# Changing a minibinder against a Stenotrophomonas SMI1/KNR4 family protein

Target sequence: MEPFDARAGCWQPITRDELDALVAAQLARCTRDQQAAFAAQRVPFHAVPLHRLGTVEPVWVVAHLADGWLYYEDVEEGFEMGVPGEDGALPARGCNQYELTHILYQQAHAGLSRQR

Starting binder: QSVIDKILYMLNKFAEQNGAGIEAYRDKGNIIVIRAKGEISEEDIEKIIEIIIFLIRRDEKKQ

In silico complex, binder last:
Amino acid sequence: MEPFDARAGCWQPITRDELDALVAAQLARCTRDQQAAFAAQRVPFHAVPLHRLGTVEPVWVVAHLADGWLYYEDVEEGFEMGVPGEDGALPARGCNQYELTHILYQQAHAGLSRQR
Amino acid sequence: QSVIDKILYMLNKFAEQNGAGIEAYRDKGNIIVIRAKGEISEEDIEKIIEIIIFLIRRDEKKQ
Repeated sequence: MEPFDARAGCWQPITRDELDALVAAQLARCTRDQQAAFAAQRVPFHAVPLHRLGTVEPVWVVAHLADGWLYYEDVEEGFEMGVPGEDGALPARGCNQYELTHILYQQAHAGLSRQR
Repeated sequence: QSVIDKILYMLNKFAEQNGAGIEAYRDKGNIIVIRAKGEISEEDIEKIIEIIIFLIRRDEKKQ
């Protein structure tokens, strides 16, 4: 009896439920202002194709920020931002492995500078 | 170990999407086997090596 054990322990893309838990845990470490900013910009998590490492693979978009769509790069294990191209896919980018608090901090400071 | 699983996932996805004639699988724990099973170009070999090195370096950074 050999269930398909050759794939046991294989890495798989993050599921929506796993990402929900990850986002909740990271938001718990954010300030109240960051939590409110995320809540104002979050969207129902939805899959969008991403160009990465010579492939096109779905990733989860979690928010629409002023500068683009916030998604979780599950291979590199970090949040990243991108603008979909005409093909509907997010462009290849290196990921800085940011957590939500880093993204929300950068957004708040960039937004204040631009308002002036 | 999880970096090996990511490498296997990405190599097989690359092969599937680009028509590269390779198959990647784990043998004896930490051994990655990459087997030619069709046409493979020098460009595909270069990309395969790039994927492996990139993922190893990212995993070392997380540890």

All structures and binding outcomes here are computed predictions, and none has been measured.

## Trial 1

How do Asp5Ile, Phe14Thr and Ile51Trp affect the starting binder?

Prediction: Binding is much weaker, so the starting design remains the template, the best design so far. Binder Asp5 originally rests against target Cys10 and Trp11, Phe14 against target Gly54, and Ile51 just reaches target Leu53. The variant cannot be placed reliably, leaving the cause open.

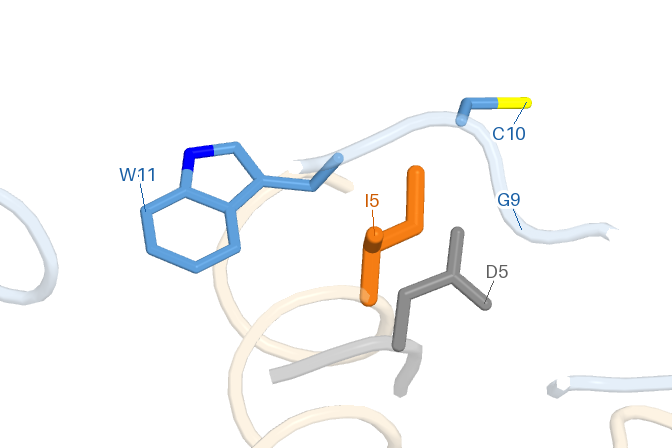
Asp5Ile, with the old side chain gray, the new one orange, and target Gly9, Cys10 and Trp11 blue. The close-ups each come from a single predicted structure, whose polar contacts are dashed; only those that persist from model to model count as bonds in the text.

## Trial 2

What follows from Tyr9Gln, Gln17Ser and Lys61Glu?

Prediction: Binding is greatly reduced, and no dependable complex emerges. In the template, Tyr9 covers target Trp11 and Pro13, and both Tyr9 and Gln17 hydrogen-bond to target Glu57. Smaller side chains may fail to span this surface.

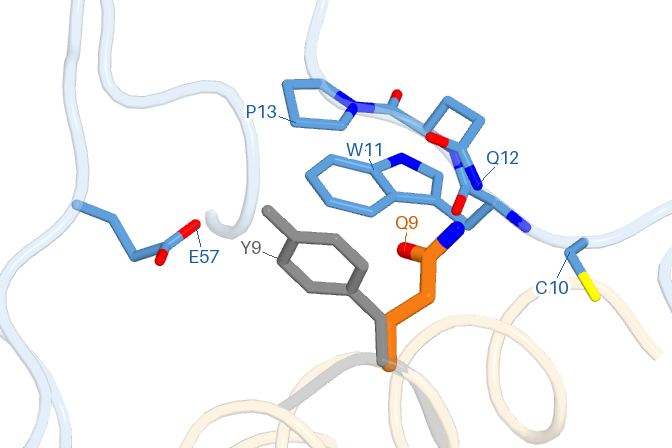
Tyr9Gln, overlaid on the template's pose, with target Trp11, Pro13 and Glu57.

## Trial 3

How does the binder fare with Tyr9Trp, Lys13Asn and Phe54Met?

Prediction: It binds far more weakly. The changes alter residues that meet target Trp11 and Pro13, Thr55 and Glu57, and Leu53 and Glu76, respectively. With the new arrangement uncertain, none can be singled out.

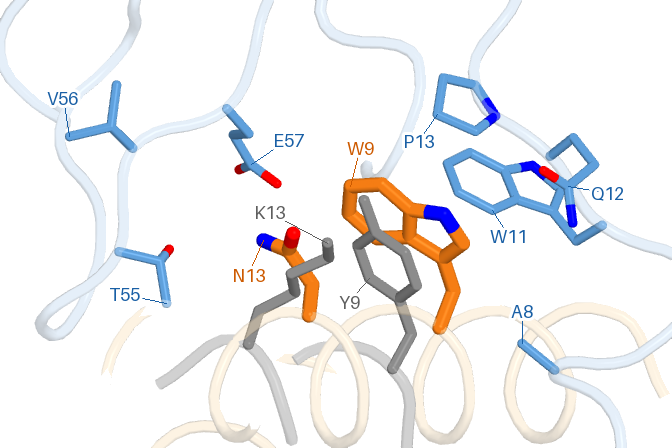
Tyr9Trp and Lys13Asn near target Trp11, Pro13, Thr55 and Glu57.

## Trial 4

What do Arg58Ser, Asp59Glu and Lys61Arg do in the second helix?

Prediction: Binding is improved, and this variant becomes the template. Binder Arg61, at a position with no steady contact before, takes over Arg58's salt bridge to target Glu76. The small Ser58 hydrogen-bonds to target Glu76 and Gln97. This wider polar network may outweigh some lost packing and the like charges of binder Glu59 and nearby target Glu77.

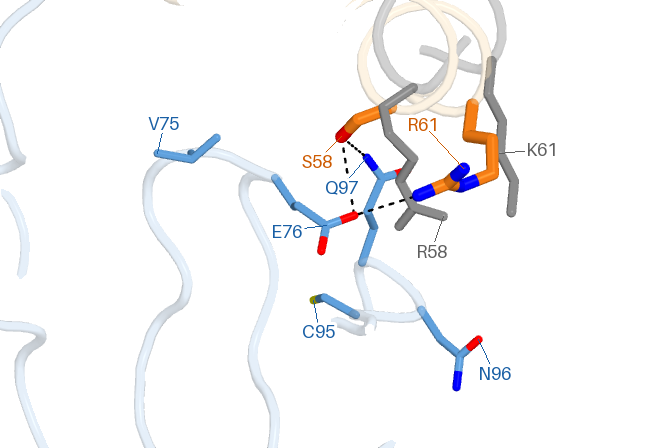
Arg58Ser and Lys61Arg beside target Glu76, Cys95 and Gln97.

## Trial 5

What happens with Tyr9Trp, Phe14Tyr and Phe54Arg?

Prediction: Binding is stronger, and all three changes join the template. Binder Trp9 gives up a hydrogen bond to target Glu57, but its larger ring keeps the old packing and reaches target Val75. Tyr14 adds target Thr55 to its Gly54 contact. Arg54 still lies against target Leu53 while gaining Gly94 and a salt bridge to Glu76. Tyr9Trp also appears in trial 3, so its companions evidently matter.

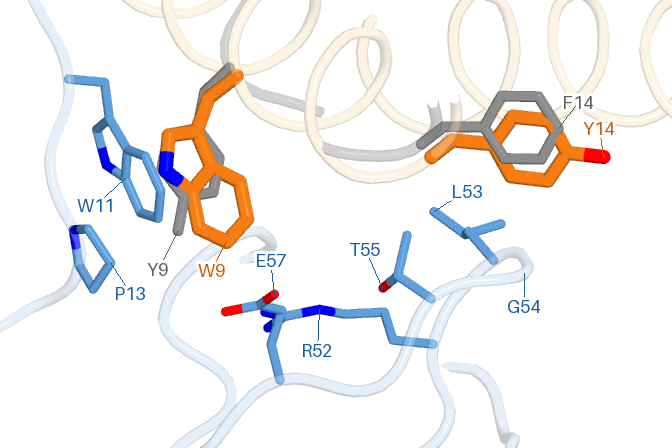
Tyr9Trp and Phe14Tyr with target Trp11, Pro13, Gly54 and Thr55.

## Trial 6

Where do Lys47Asp, Leu55Gln and Arg61Ile lead?

Prediction: Binding drops sharply. The replacements only graze the target, giving up Lys47's packing against target Leu53 and Gly54, Leu55's against target Val75, and Arg61's salt bridge to target Glu76. Removing positive charge probably suits this acidic site poorly.

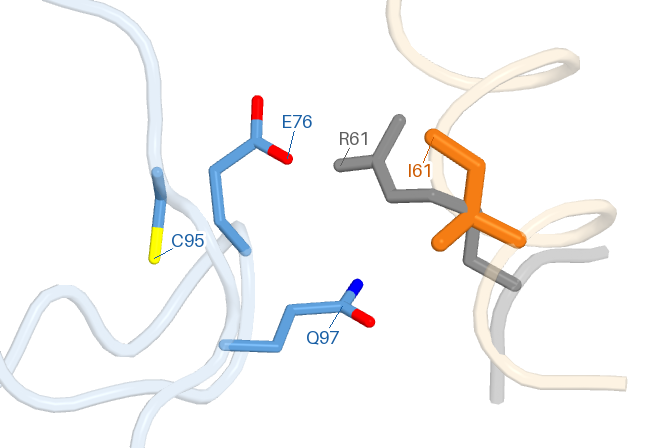
Arg61Ile beside target Glu76, Cys95 and Gln97.

## Trial 7

What is the effect of Tyr14Thr, Arg54Tyr and Ser58Lys?

Prediction: Binding is much reduced. The salt bridge to target Glu76 passes from binder position 54 to Lys58. Thr14 trades ring packing against target Gly54 and Thr55 for a hydrogen bond to the Leu53 backbone, and binder Lys47 leaves that loop. Thinner coverage there may explain the loss.

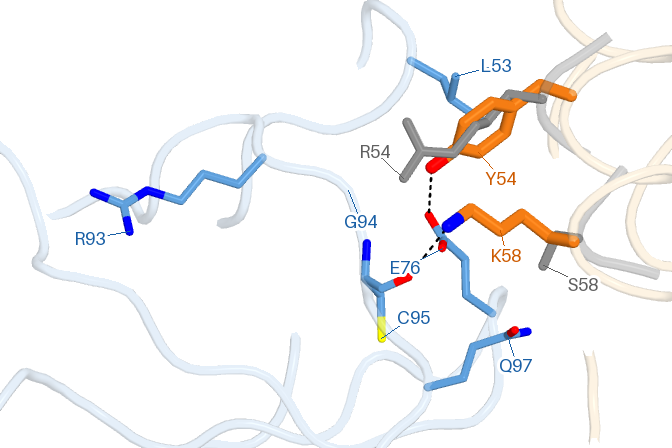
Arg54Tyr and Ser58Lys with target Leu53, Glu76, Cys95 and Gln97.

## Trial 8

How do Tyr14Leu, Lys47Val and Arg54Ser compare with the template?

Prediction: They leave binding far weaker. Binder Leu14 keeps the tyrosine's partners, but Val47 scarcely reaches target Leu53, and Ser54 loses target Glu76 and Gly94. Shortening the two long, basic side chains is the likelier cause.

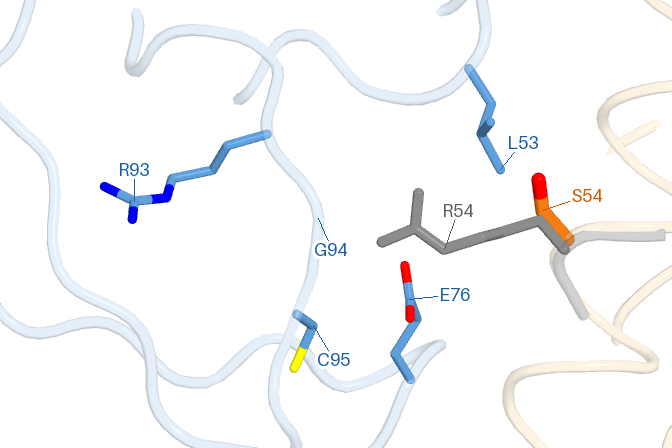
Arg54Ser near target Leu53, Glu76 and Gly94.

## Trial 9

What comes of Lys6Val, Lys13Leu and Gln17Trp?

Prediction: Binding falls steeply, with no reliable placement of the binder. Template Lys6 pairs with target Glu77 and bonds to the Val75 backbone, while Gln17 bonds to target Glu57 and the Val56 backbone. Hydrophobic replacements presumably cannot reproduce these links.

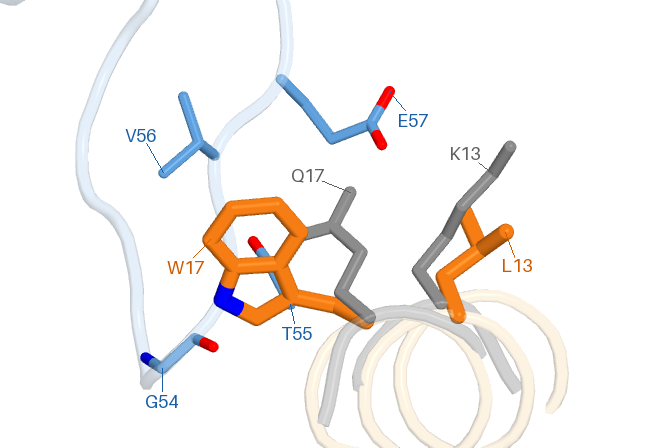
Gln17Trp and Lys13Leu, overlaid on the template's pose, with target Thr55, Val56 and Glu57.

## Trial 10

Do Gln1Met, Met10Glu and Arg54Gly shift binding?

Prediction: It is far weaker, and the binder's position is uncertain. Glu10 would put a charge where methionine meets hydrophobic target Leu53 and Val75, and Gly54 cannot form a salt bridge to target Glu76. Glycine may also loosen the helix.

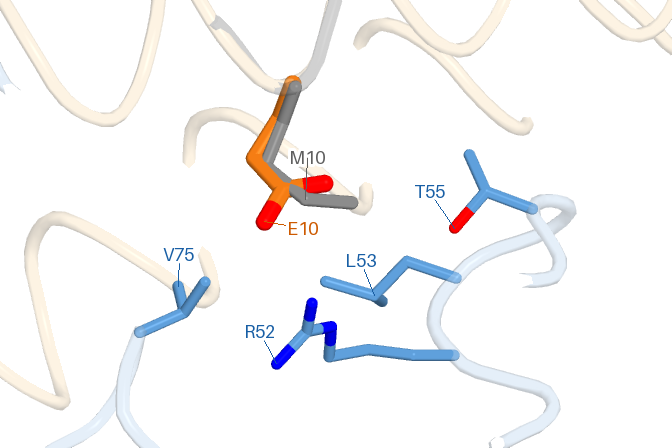
Met10Glu, overlaid on the template's pose, with target Leu53 and Val75.

## Trial 11

What results from Trp9Glu, Tyr14Gln and Gln17Val?

Prediction: Binding is heavily reduced, without a trustworthy model of the complex. The first helix loses two packing rings and Gln17's hydrogen-bonding group. Binder Glu9 might also repel target Glu57.

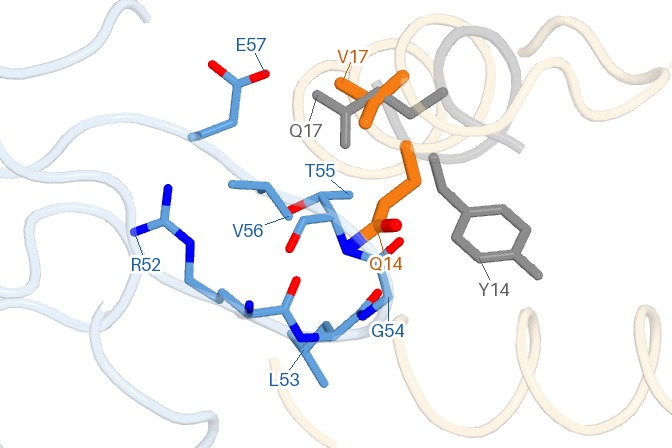
Gln17Val and Tyr14Gln, overlaid on the template's pose, with target Gly54, Thr55, Val56 and Glu57.

## Trial 12

How does the template respond to Lys6Tyr, Ser58Arg and Arg61His?

Prediction: Binding becomes much weaker. Binder Tyr6 keeps lysine's packing but loses the bond to target Val75's backbone and only hydrogen-bonds to target Glu77. Arg58 pairs with target Glu76 while His61 hardly engages, partly reversing trial 4. Either loss could contribute.

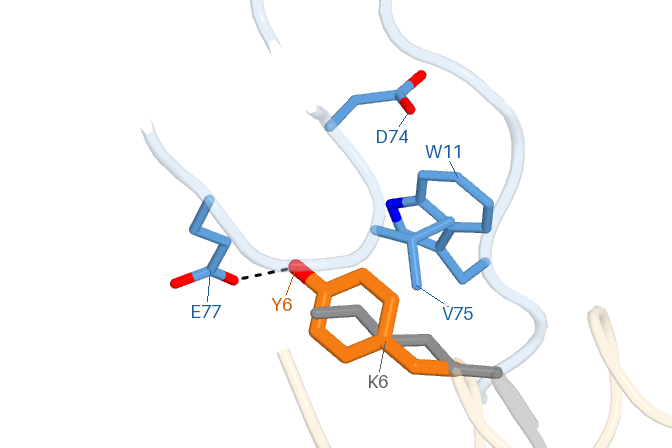
Lys6Tyr beside target Trp11, Val75 and Glu77.

## Trial 13

What about Gln1His, Trp9Ile and Met10Tyr?

Prediction: Binding is greatly reduced. Binder Tyr10 gains hydrogen bonds to target Arg52 and Glu57, but Ile9 loses target Pro13, Glu57 and Val75. Binder Lys13 and Gln17 also lose their links to Glu57, suggesting that a ring at position 10 disturbs its neighbours or cannot replace one at 9.

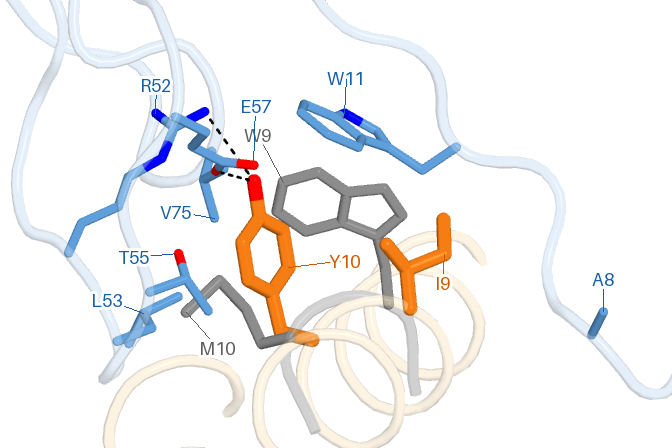
Met10Tyr and Trp9Ile with target Trp11, Arg52, Glu57 and Val75.

## Trial 14

What do Met10Glu, Lys13Arg and Leu55Phe bring?

Prediction: Much weaker binding results. Binder Arg13 gains a salt bridge to target Glu57, and Phe55 keeps contact with target Val75. However, Glu10 merely brushes target Leu53 and Val75, and binder Lys47 loses its packing. As in trial 10, a charge seems ill suited to this hydrophobic spot.

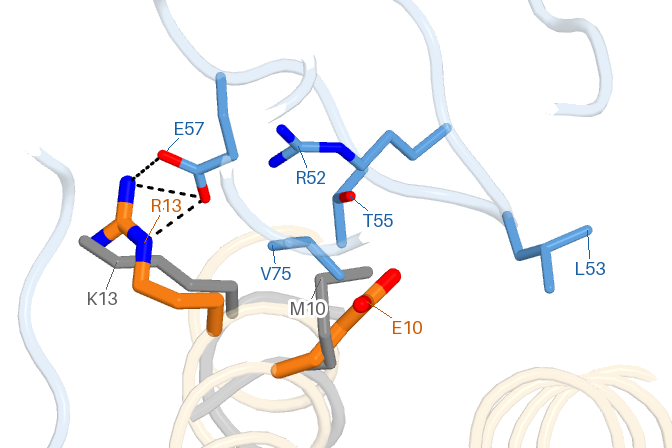
Met10Glu and Lys13Arg near target Leu53, Glu57 and Val75.

## Trial 15

How do Trp9Tyr, Lys13Leu and Arg54Tyr perform?

Prediction: Binding is reduced. Binder Tyr9 regains its hydrogen bond to target Glu57 but loses Val75, and Leu13 adds target Thr55. Tyr54 holds target Glu76 by a hydrogen bond instead of a salt bridge. Retaining most of the packing may limit the damage.

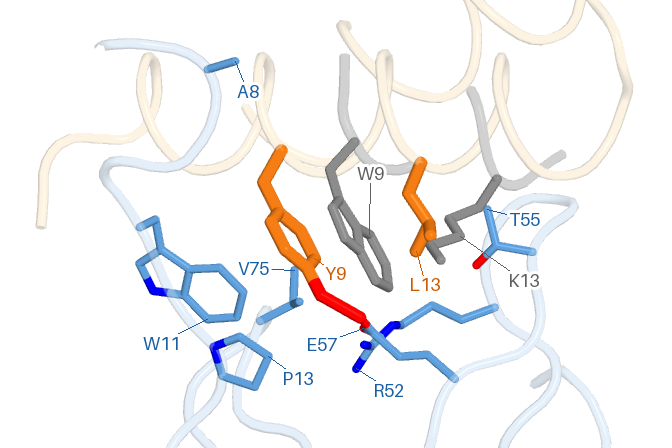
Trp9Tyr and Lys13Leu with target Trp11, Thr55, Glu57 and Val75.

## Trial 16

What is expected from Asp5Val, Lys47Ser and Arg54Asn?

Prediction: Binding is weaker. Binder Val5 loses target Gly9 and the hydrogen bond to the Cys10 backbone. Ser47 makes no lasting contact, and Asn54 keeps target Leu53 but not Glu76. Reach and charge again appear useful at binder positions 47 and 54.

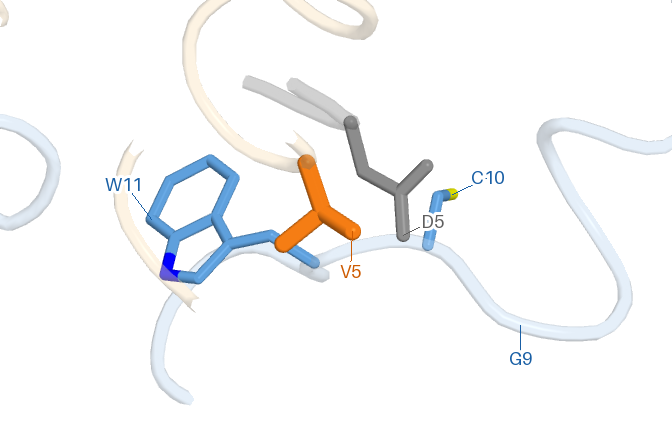
Asp5Val beside target Gly9, Cys10 and Trp11.

## What the predictions favor

The best design comes from trial 5 and carries Tyr9Trp, Phe14Tyr, Phe54Arg, Arg58Ser, Asp59Glu and Lys61Arg. Its predicted binding is far stronger than the starting binder's, with a confidently modelled interface.

Final binder: QSVIDKILWMLNKYAEQNGAGIEAYRDKGNIIVIRAKGEISEEDIEKIIEIIIRLIRSEERKQ

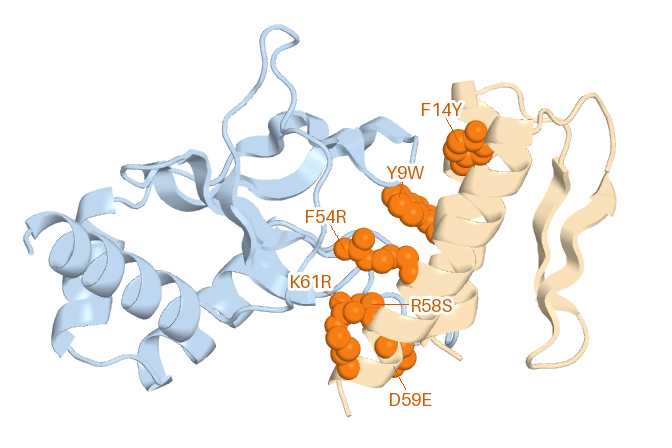
The final complex, with the target pale blue, the binder pale orange and the changed side chains as orange spheres.

On the binder's first helix, the predictions favor a large aromatic at position 9 over target Trp11 and Pro13, methionine at 10 against target Leu53 and Val75, and a ring at 14 over target Gly54 and Thr55. Binder Asp5, Lys6 and Gln17 flank these with hydrogen bonds to the target backbone.

On the second helix, they favor arginines at 54 and 61 with a small polar Ser58, all engaging target Glu76. A long Lys47 covers target Leu53 and Gly54, and a hydrophobic residue at 55 meets target Val75.

They disfavor acids at binder positions 9, 10 and 47, shortening or neutralizing the basic side chains, and sacrificing packing for a new polar bond. Because every trial combines changes, each single-position preference remains an inference.